Scientist: The starting design is an 82-residue minibinder against a bacterial Pleckstrin homology domain-containing protein from Microbacteriaceae.

Target: MAVLLVHTDRLEIRLTRAEKILSLRRTNIDIPLERIRSAVITEDPWVWVRGIRAPGSAVPKTLAIGTWKVHDGKDFLLIKGTRTSVVIDIDGDGSEFMRVILTTTHALELLRALRLPPAIEDPAKEIVTD

Starting binder: SIFKILIKILGEFLDVVPDFKKYFKNLGNEDRVREYLKDPEFRKLFRKYFSKEIFRFLVDELKEEGGDGEDVEEIFYYLYNQ

Co-folded model of the target and the binder:
């Protein structure tokens, strides 16, 4: 599955080839850490989905991989079932995405590596780091 | 081969898309994927997750890599024009 790498200055979401194809992307996603506004752990990522799906792969409650269009920008979703996920809000000016939703077993570890206070619906597992 | 890539993609998502399990108990067999493409129920399930746009994107990626062609037009016909 996708690898989440927290570098000194950015969060890299390293997509598998399958995830790139299903999302119609050729590139990974990079988010400068200074632009990350907040992160929330959720056990139901589907309640956080907003906007209108752009081309990509989506089956409600099962799979959402790709871009959703919102009023002021875009969200990126990597949701696999109804499982522990992280919702990351990003400062919109100059950023590719305003929100990223990622299904991961390492949600709490990710929040700790981002040096953010946990804004948790439920506790989660440790975050994958570089 | 396009079939090898399709097998890998389907295998990656089996735990969240159990509807594919009956077709992929023996993943890694290209001849079985070709046989499944003749099954209308498999094609219907495949199209649910792999839109025409996604398939074209995959084909374009293979062409840019200089990959040896499968008979992509036959596969496209079975998936999207039957």

How does it sit?

Colleague: Binder helices 1 and 5 lie against the target's Ile21 and Leu22, while helix 4 reaches target Ser57 and Val59. Binder glutamates pair with target Arg17 and Arg26. All structures and binding effects here are computed, not measured.

Scientist: Is mutating the binder's isoleucine 9 to tryptophan and glutamate 12 to tyrosine worthwhile for tighter binding?

Colleague: No, predicted binding is far worse, with no reliable pose. Ile9 originally fits against target Ala18, Ile21 and Leu22, and Glu12 hydrogen-bonds to target Thr16. The rings may be too bulky.

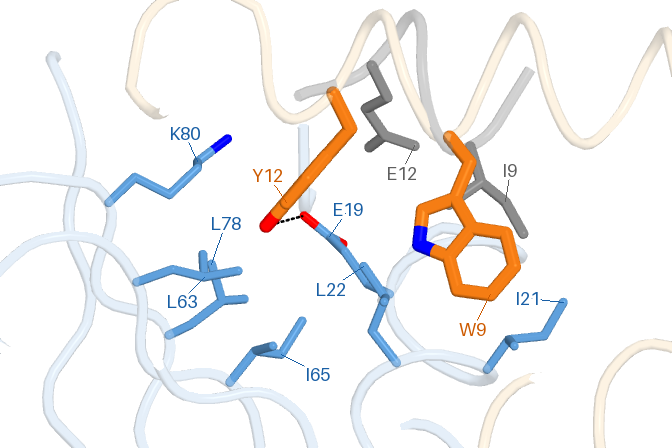
Isoleucine 9 to tryptophan and glutamate 12 to tyrosine near target Glu19, Ile21 and Leu22, with old side chains gray, new ones orange and target residues blue. Only one of the repeated predictions is pictured each time, with dashes for its possible hydrogen bonds; a bond that most other predictions lack is treated as absent in the text.

Scientist: Would lysine 48 to valine, isoleucine 54 to phenylalanine and glutamate 64 to tyrosine help or hurt?

Colleague: They are predicted to hurt badly, leaving the placement uncertain. Baseline Lys48 touches target Val59, Glu64 pairs with target Arg26, and Ile54 nestles among target Ile21, Leu22 and Leu24, where a ring might not fit.

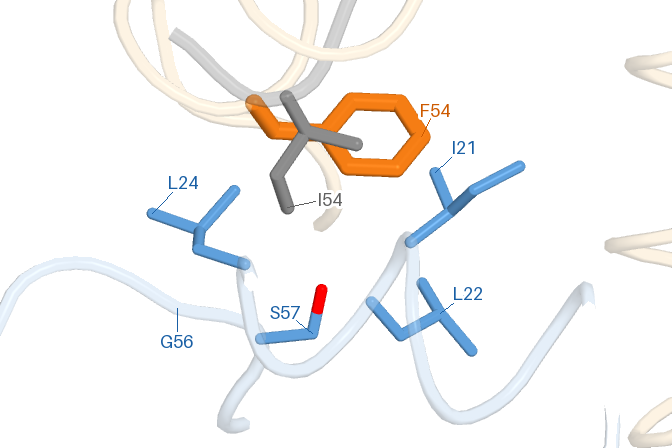
Isoleucine 54 to phenylalanine beside target Ile21, Leu22 and Leu24.

Scientist: Do phenylalanine 13 to methionine, tyrosine 49 to alanine and glutamate 65 to tyrosine weaken or strengthen the grip?

Colleague: They greatly weaken the modelled grip. Met13 keeps target Leu22 but loses Leu63, Ile65 and Lys80. Ala49 lacks the tyrosine's backbone hydrogen bond with target Ser57, and Tyr65 forfeits the salt bridge to target Arg17.

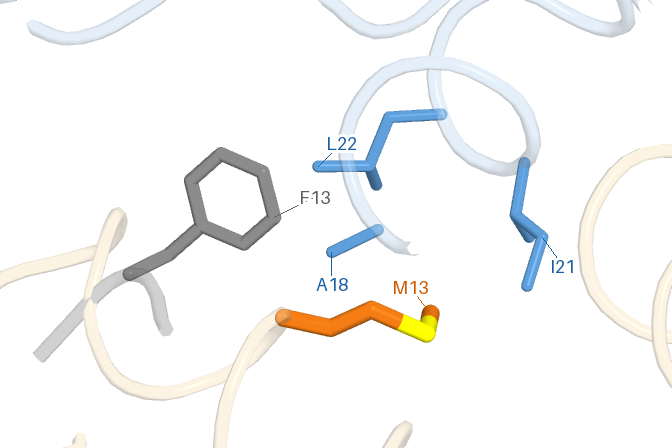
Phenylalanine 13 to methionine near target Ala18, Ile21 and Leu22, with the old binder overlaid on the new pose.

Scientist: Do lysine 8 to arginine and glutamate 12 to aspartate improve binding, or are they liabilities?

Colleague: They improve predicted binding greatly, and this variant becomes the baseline. Glu12 sat near the like-charged target Glu19, whereas the shorter Asp12 forms a salt bridge with target Arg17. That plausibly outweighs Arg8 approaching the same positive residue.

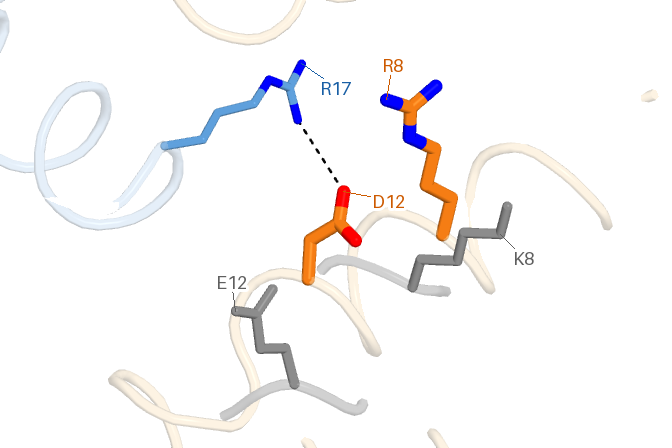
Lysine 8 to arginine and glutamate 12 to aspartate near target Arg17, with the old binder overlaid on the new pose.

Scientist: What affinity change is expected from phenylalanine 13 to methionine with isoleucine 54 to asparagine?

Colleague: A large predicted decrease. Baseline Phe13 covers target Ala18, Ile21 and Leu22, but Met13 only grazes Leu22. Asn54 trades nonpolar packing for hydrogen bonds to the target backbone at Ile21 and Leu22, apparently a poor exchange.

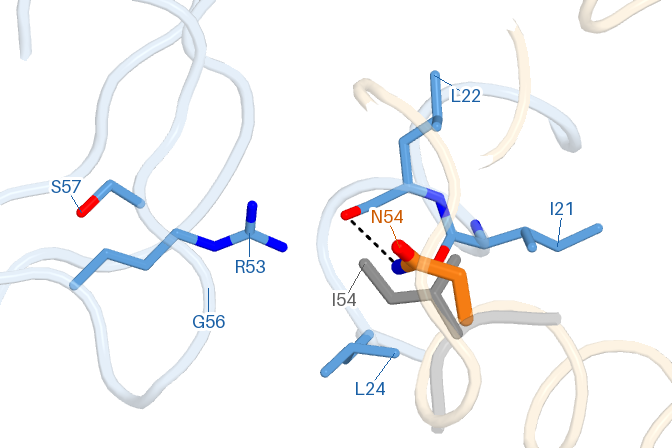
Isoleucine 54 to asparagine beside target Ile21, Leu22 and Leu24.

Scientist: Is a variant with aspartate 15 to asparagine, isoleucine 54 to leucine and glutamate 65 to aspartate worth making?

Colleague: No, it is expected to bind far worse, and no dependable pose emerges. Leucine branches differently from Ile54, and aspartate may not reach target Arg17 as Glu65 does. Removing Asp15's charge near target Glu19 seems less suspect.

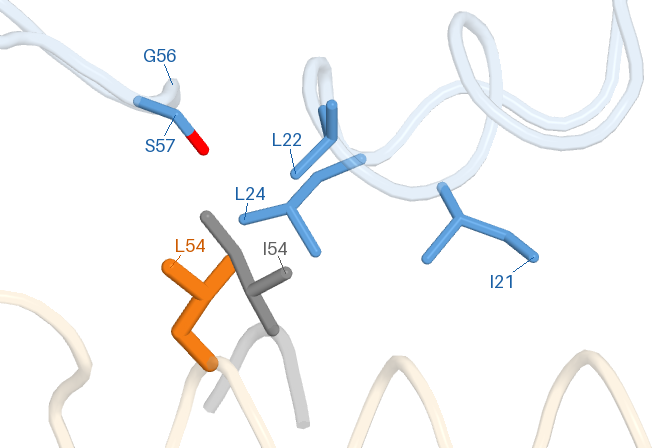
Isoleucine 54 to leucine beside target Ile21, Leu22 and Gly56.

Scientist: Would arginine 43 to lysine and glutamate 61 to methionine help or hurt?

Colleague: Neither, really, in the predictions, so the baseline stays. Binder position 43 makes no lasting contact either way. Met61 gives up the salt bridge to target Arg26 but rests on target Ile21, which may compensate.

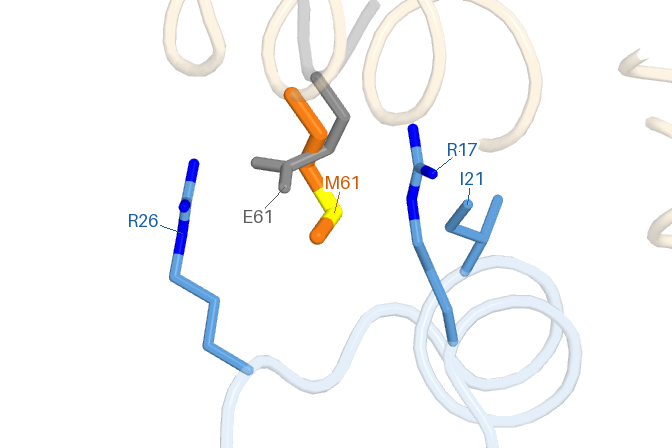
Glutamate 61 to methionine near target Arg17, Ile21 and Arg26.

Scientist: Do isoleucine 7 to lysine and arginine 8 to lysine loosen or tighten the grip?

Colleague: The computed grip is essentially unchanged, so neither mutation stays. Binder position 7 remains off the interface, and Lys8, like Arg8, sits near target Arg17. This suggests Asp12 mattered more in the earlier gain.

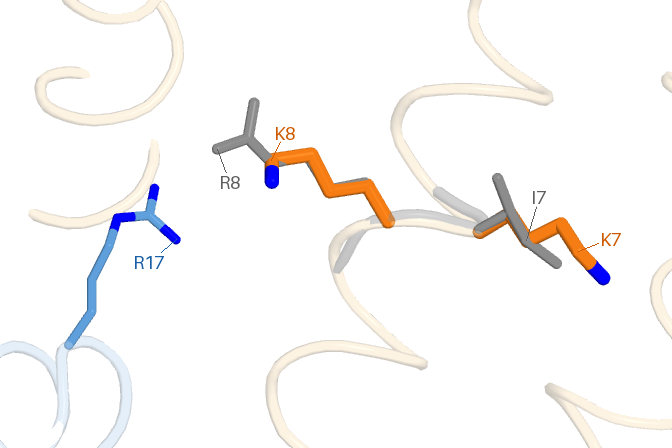
Isoleucine 7 to lysine and arginine 8 to lysine, with target Arg17.

Scientist: Are aspartate 15 to arginine and glutamate 61 to phenylalanine improvements or liabilities?

Colleague: Together, a large predicted liability. Arg15 finds no steady partner, and Phe61 swaps the salt bridge to target Arg26 for packing on target Arg17 and Ile21. The pose shifts and binder Phe13 leaves Ile21, perhaps displaced by the added bulk.

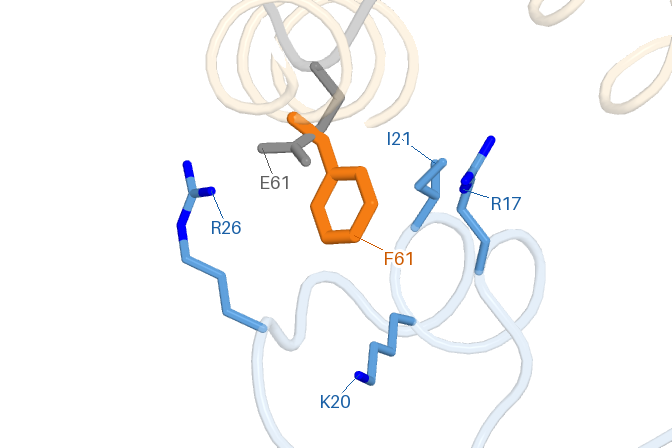
Glutamate 61 to phenylalanine near target Arg17, Ile21 and Arg26.

Scientist: What should aspartate 15 to asparagine, leucine 62 to phenylalanine and glutamate 64 to isoleucine do to affinity?

Colleague: An increase is predicted, making this the baseline. Asn15 removes a negative charge near target Glu19. Phe62 lies against target Arg17 and Ile21, where leucine only brushed Arg17, and Ile64 drops a marginal contact with target Arg26. Binder Glu61 gains a backbone hydrogen bond with Arg17, though Glu65 loses its salt bridge there. Better packing and less repulsion may both contribute.

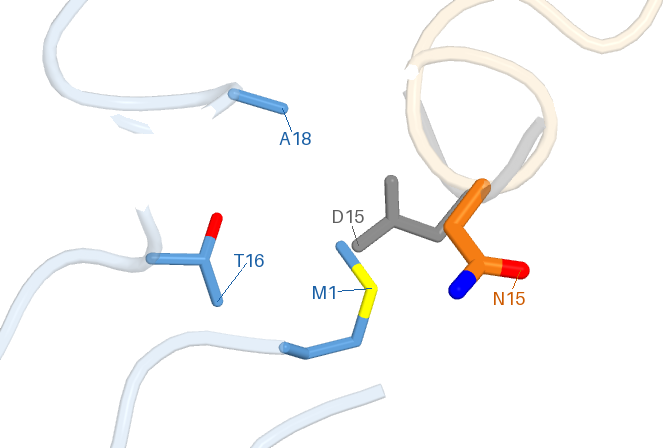
Aspartate 15 to asparagine near target Met1, Thr16 and Ala18.

Scientist: Is asparagine 15 to glutamate with phenylalanine 50 to isoleucine and phenylalanine 62 to leucine worth synthesizing?

Colleague: No, predicted binding falls sharply, without a trustworthy pose. The mutations remove rings from target Leu22 and Ile21, and may restore repulsion with target Glu19.

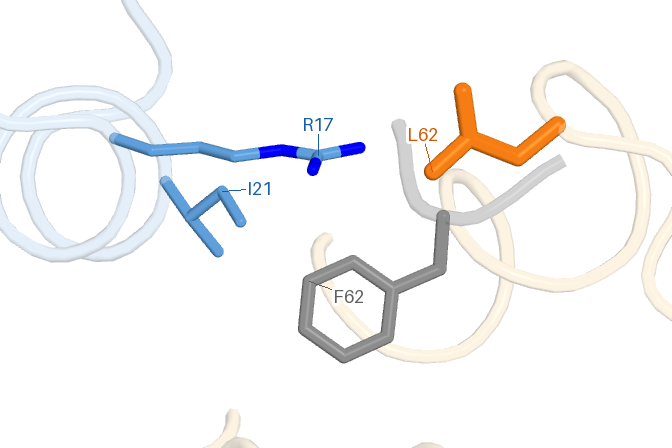
Phenylalanine 62 to leucine near target Arg17 and Ile21, with the variant overlaid on the earlier design's pose.

Scientist: Would phenylalanine 13 to methionine with phenylalanine 62 to leucine help or hurt?

Colleague: It hurts greatly in the prediction. Met13 keeps target Leu22 but loses Ala18 and Ile21, while Leu62 also leaves Ile21 and hardly reaches target Arg17. Broad rings seem to cover this surface better.

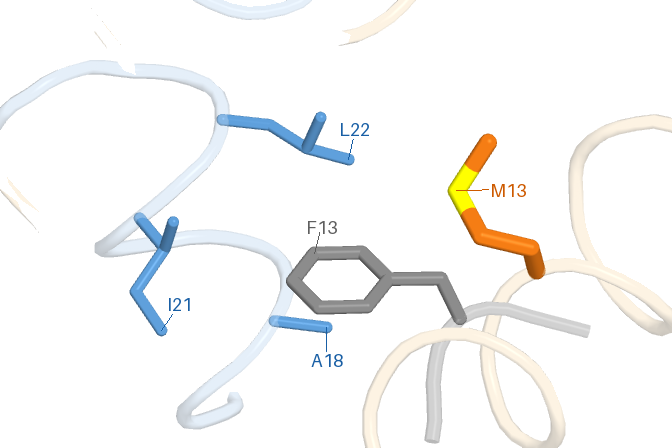
Phenylalanine 13 to methionine near target Ala18, Ile21 and Leu22.

Scientist: Do tyrosine 49 to leucine, glutamate 53 to tryptophan and phenylalanine 57 to tyrosine weaken or strengthen the grip?

Colleague: The modelled grip is far weaker and the pose unresolved. Baseline Tyr49 rests on target Val59 and Leu63, while Glu53 and Phe57 both touch target Leu24. Lost packing or crowding could be responsible.

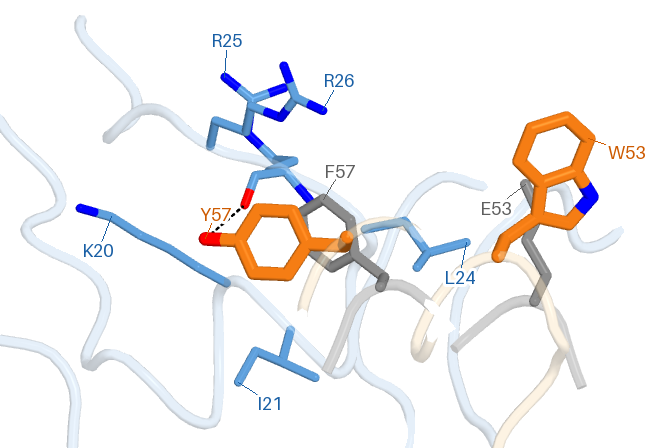
Glutamate 53 to tryptophan and phenylalanine 57 to tyrosine near target Leu24, Arg25 and Arg26.

Scientist: Is phenylalanine 13 to methionine with glutamate 61 to methionine an improvement or a liability?

Colleague: A serious predicted liability. Met13 abandons target Ala18, Ile21 and Leu22, and Met61 loses the bonds to target Arg17 and Arg26. Met61 was tolerated earlier, so I suspect Met13, though the baseline has changed since.

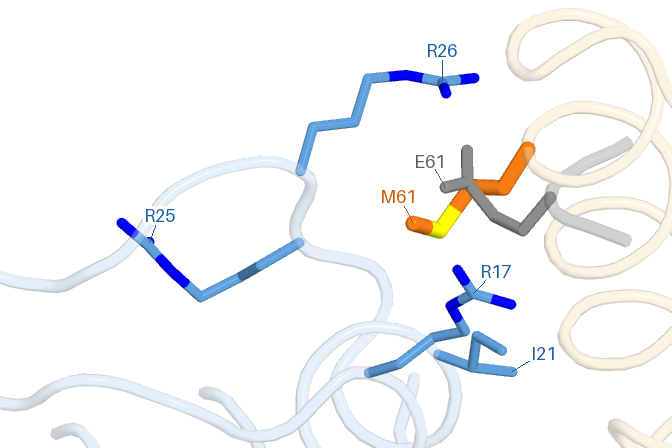
Glutamate 61 to methionine near target Arg17, Ile21 and Arg26.

Scientist: What affinity change follows phenylalanine 13 to methionine, arginine 32 to lysine and isoleucine 54 to asparagine?

Colleague: A steep computed decrease. Binder position 32 stays off the interface and Met13 merely skims target Leu22. Asn54 hydrogen-bonds to target Ile21, Leu22 and Ser57, which apparently cannot replace the lost packing.

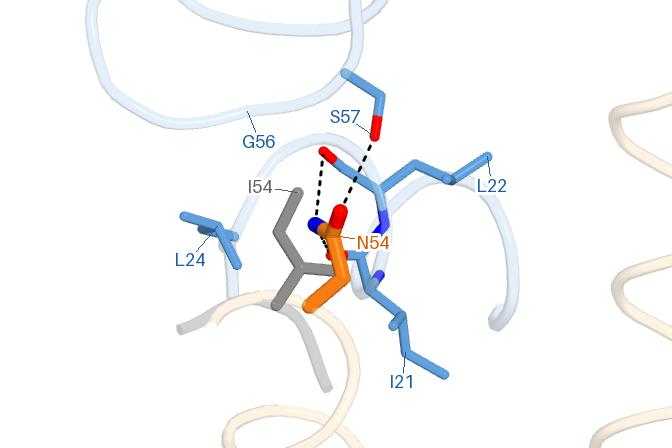
Isoleucine 54 to asparagine beside target Ile21, Leu22 and Ser57.

Scientist: Is isoleucine 54 to asparagine with isoleucine 64 to glutamate and isoleucine 75 to valine worth making?

Colleague: No, it is predicted to bind far worse. Glu64 gains a salt bridge to target Arg26 and Val75 makes no steady contact, but Asn54 again trades packing for bonds to the target backbone. The pose moves, and binder Phe13 loses target Ile21.

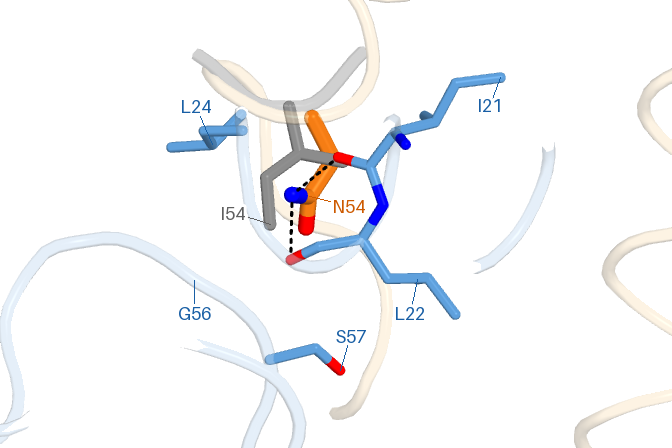
Isoleucine 54 to asparagine near target Ile21, Leu22 and Leu24.

Scientist: Would isoleucine 54 to asparagine with glutamate 65 to aspartate help or hurt?

Colleague: The prediction says it hurts badly. Binder position 65 has no lasting contact before or after, which points toward Asn54. It binds the target backbone in a shifted pose, perhaps because a polar amide cannot anchor this greasy patch.

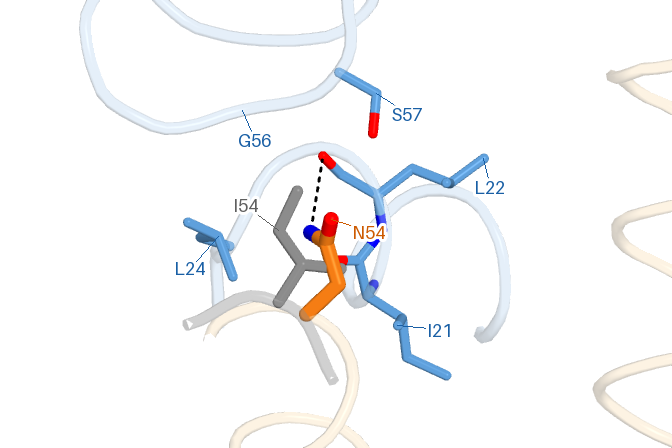
Isoleucine 54 to asparagine near target Ile21, Leu22 and Gly56.

Scientist: Do isoleucine 54 to asparagine and phenylalanine 62 to leucine weaken or strengthen the grip?

Colleague: They severely weaken the predicted grip, and no convincing pose remains. Both original side chains press on target Ile21, so the pair probably strips too much cover from it.

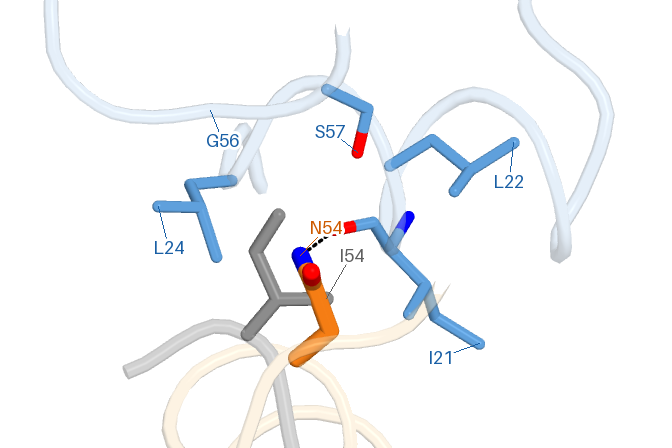
Isoleucine 54 to asparagine beside target Ile21, Leu24 and Ser57.

Scientist: Which design is best overall?

Colleague: The one carrying Arg8, Asp12, Asn15, Phe62 and Ile64. It has a confidently modelled interface and far better predicted binding than the start.

Final binder: SIFKILIRILGDFLNVVPDFKKYFKNLGNEDRVREYLKDPEFRKLFRKYFSKEIFRFLVDEFKIEGGDGEDVEEIFYYLYNQ

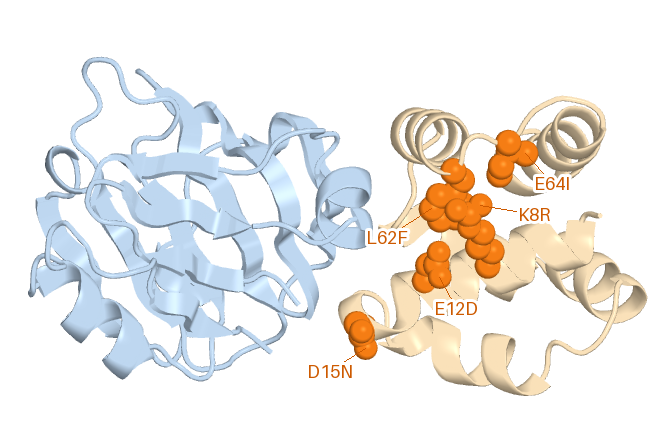
The final complex, with the target pale blue, the binder pale orange and side chains that differ from the start as orange spheres.

Scientist: What does this target want from a binder?

Colleague: The predictions favor nonpolar cover over target Ile21, Leu22 and Leu24, supplied by binder Ile54, Leu58 and phenylalanines 13, 50, 57 and 62, with Tyr49 against target Ser57 and Val59. Around that core they favor binder Asp12, neutral Asn15, and Glu61 facing target Arg26, although methionine at 61 is tolerated in one setting.

The mutations come in groups, so individual effects are inferred. Still, every variant replacing binder Phe13 or Ile54, or returning Phe62 to leucine, is predicted to bind far worse. Avoid shrinking those rings or trading Ile54's packing for hydrogen bonds.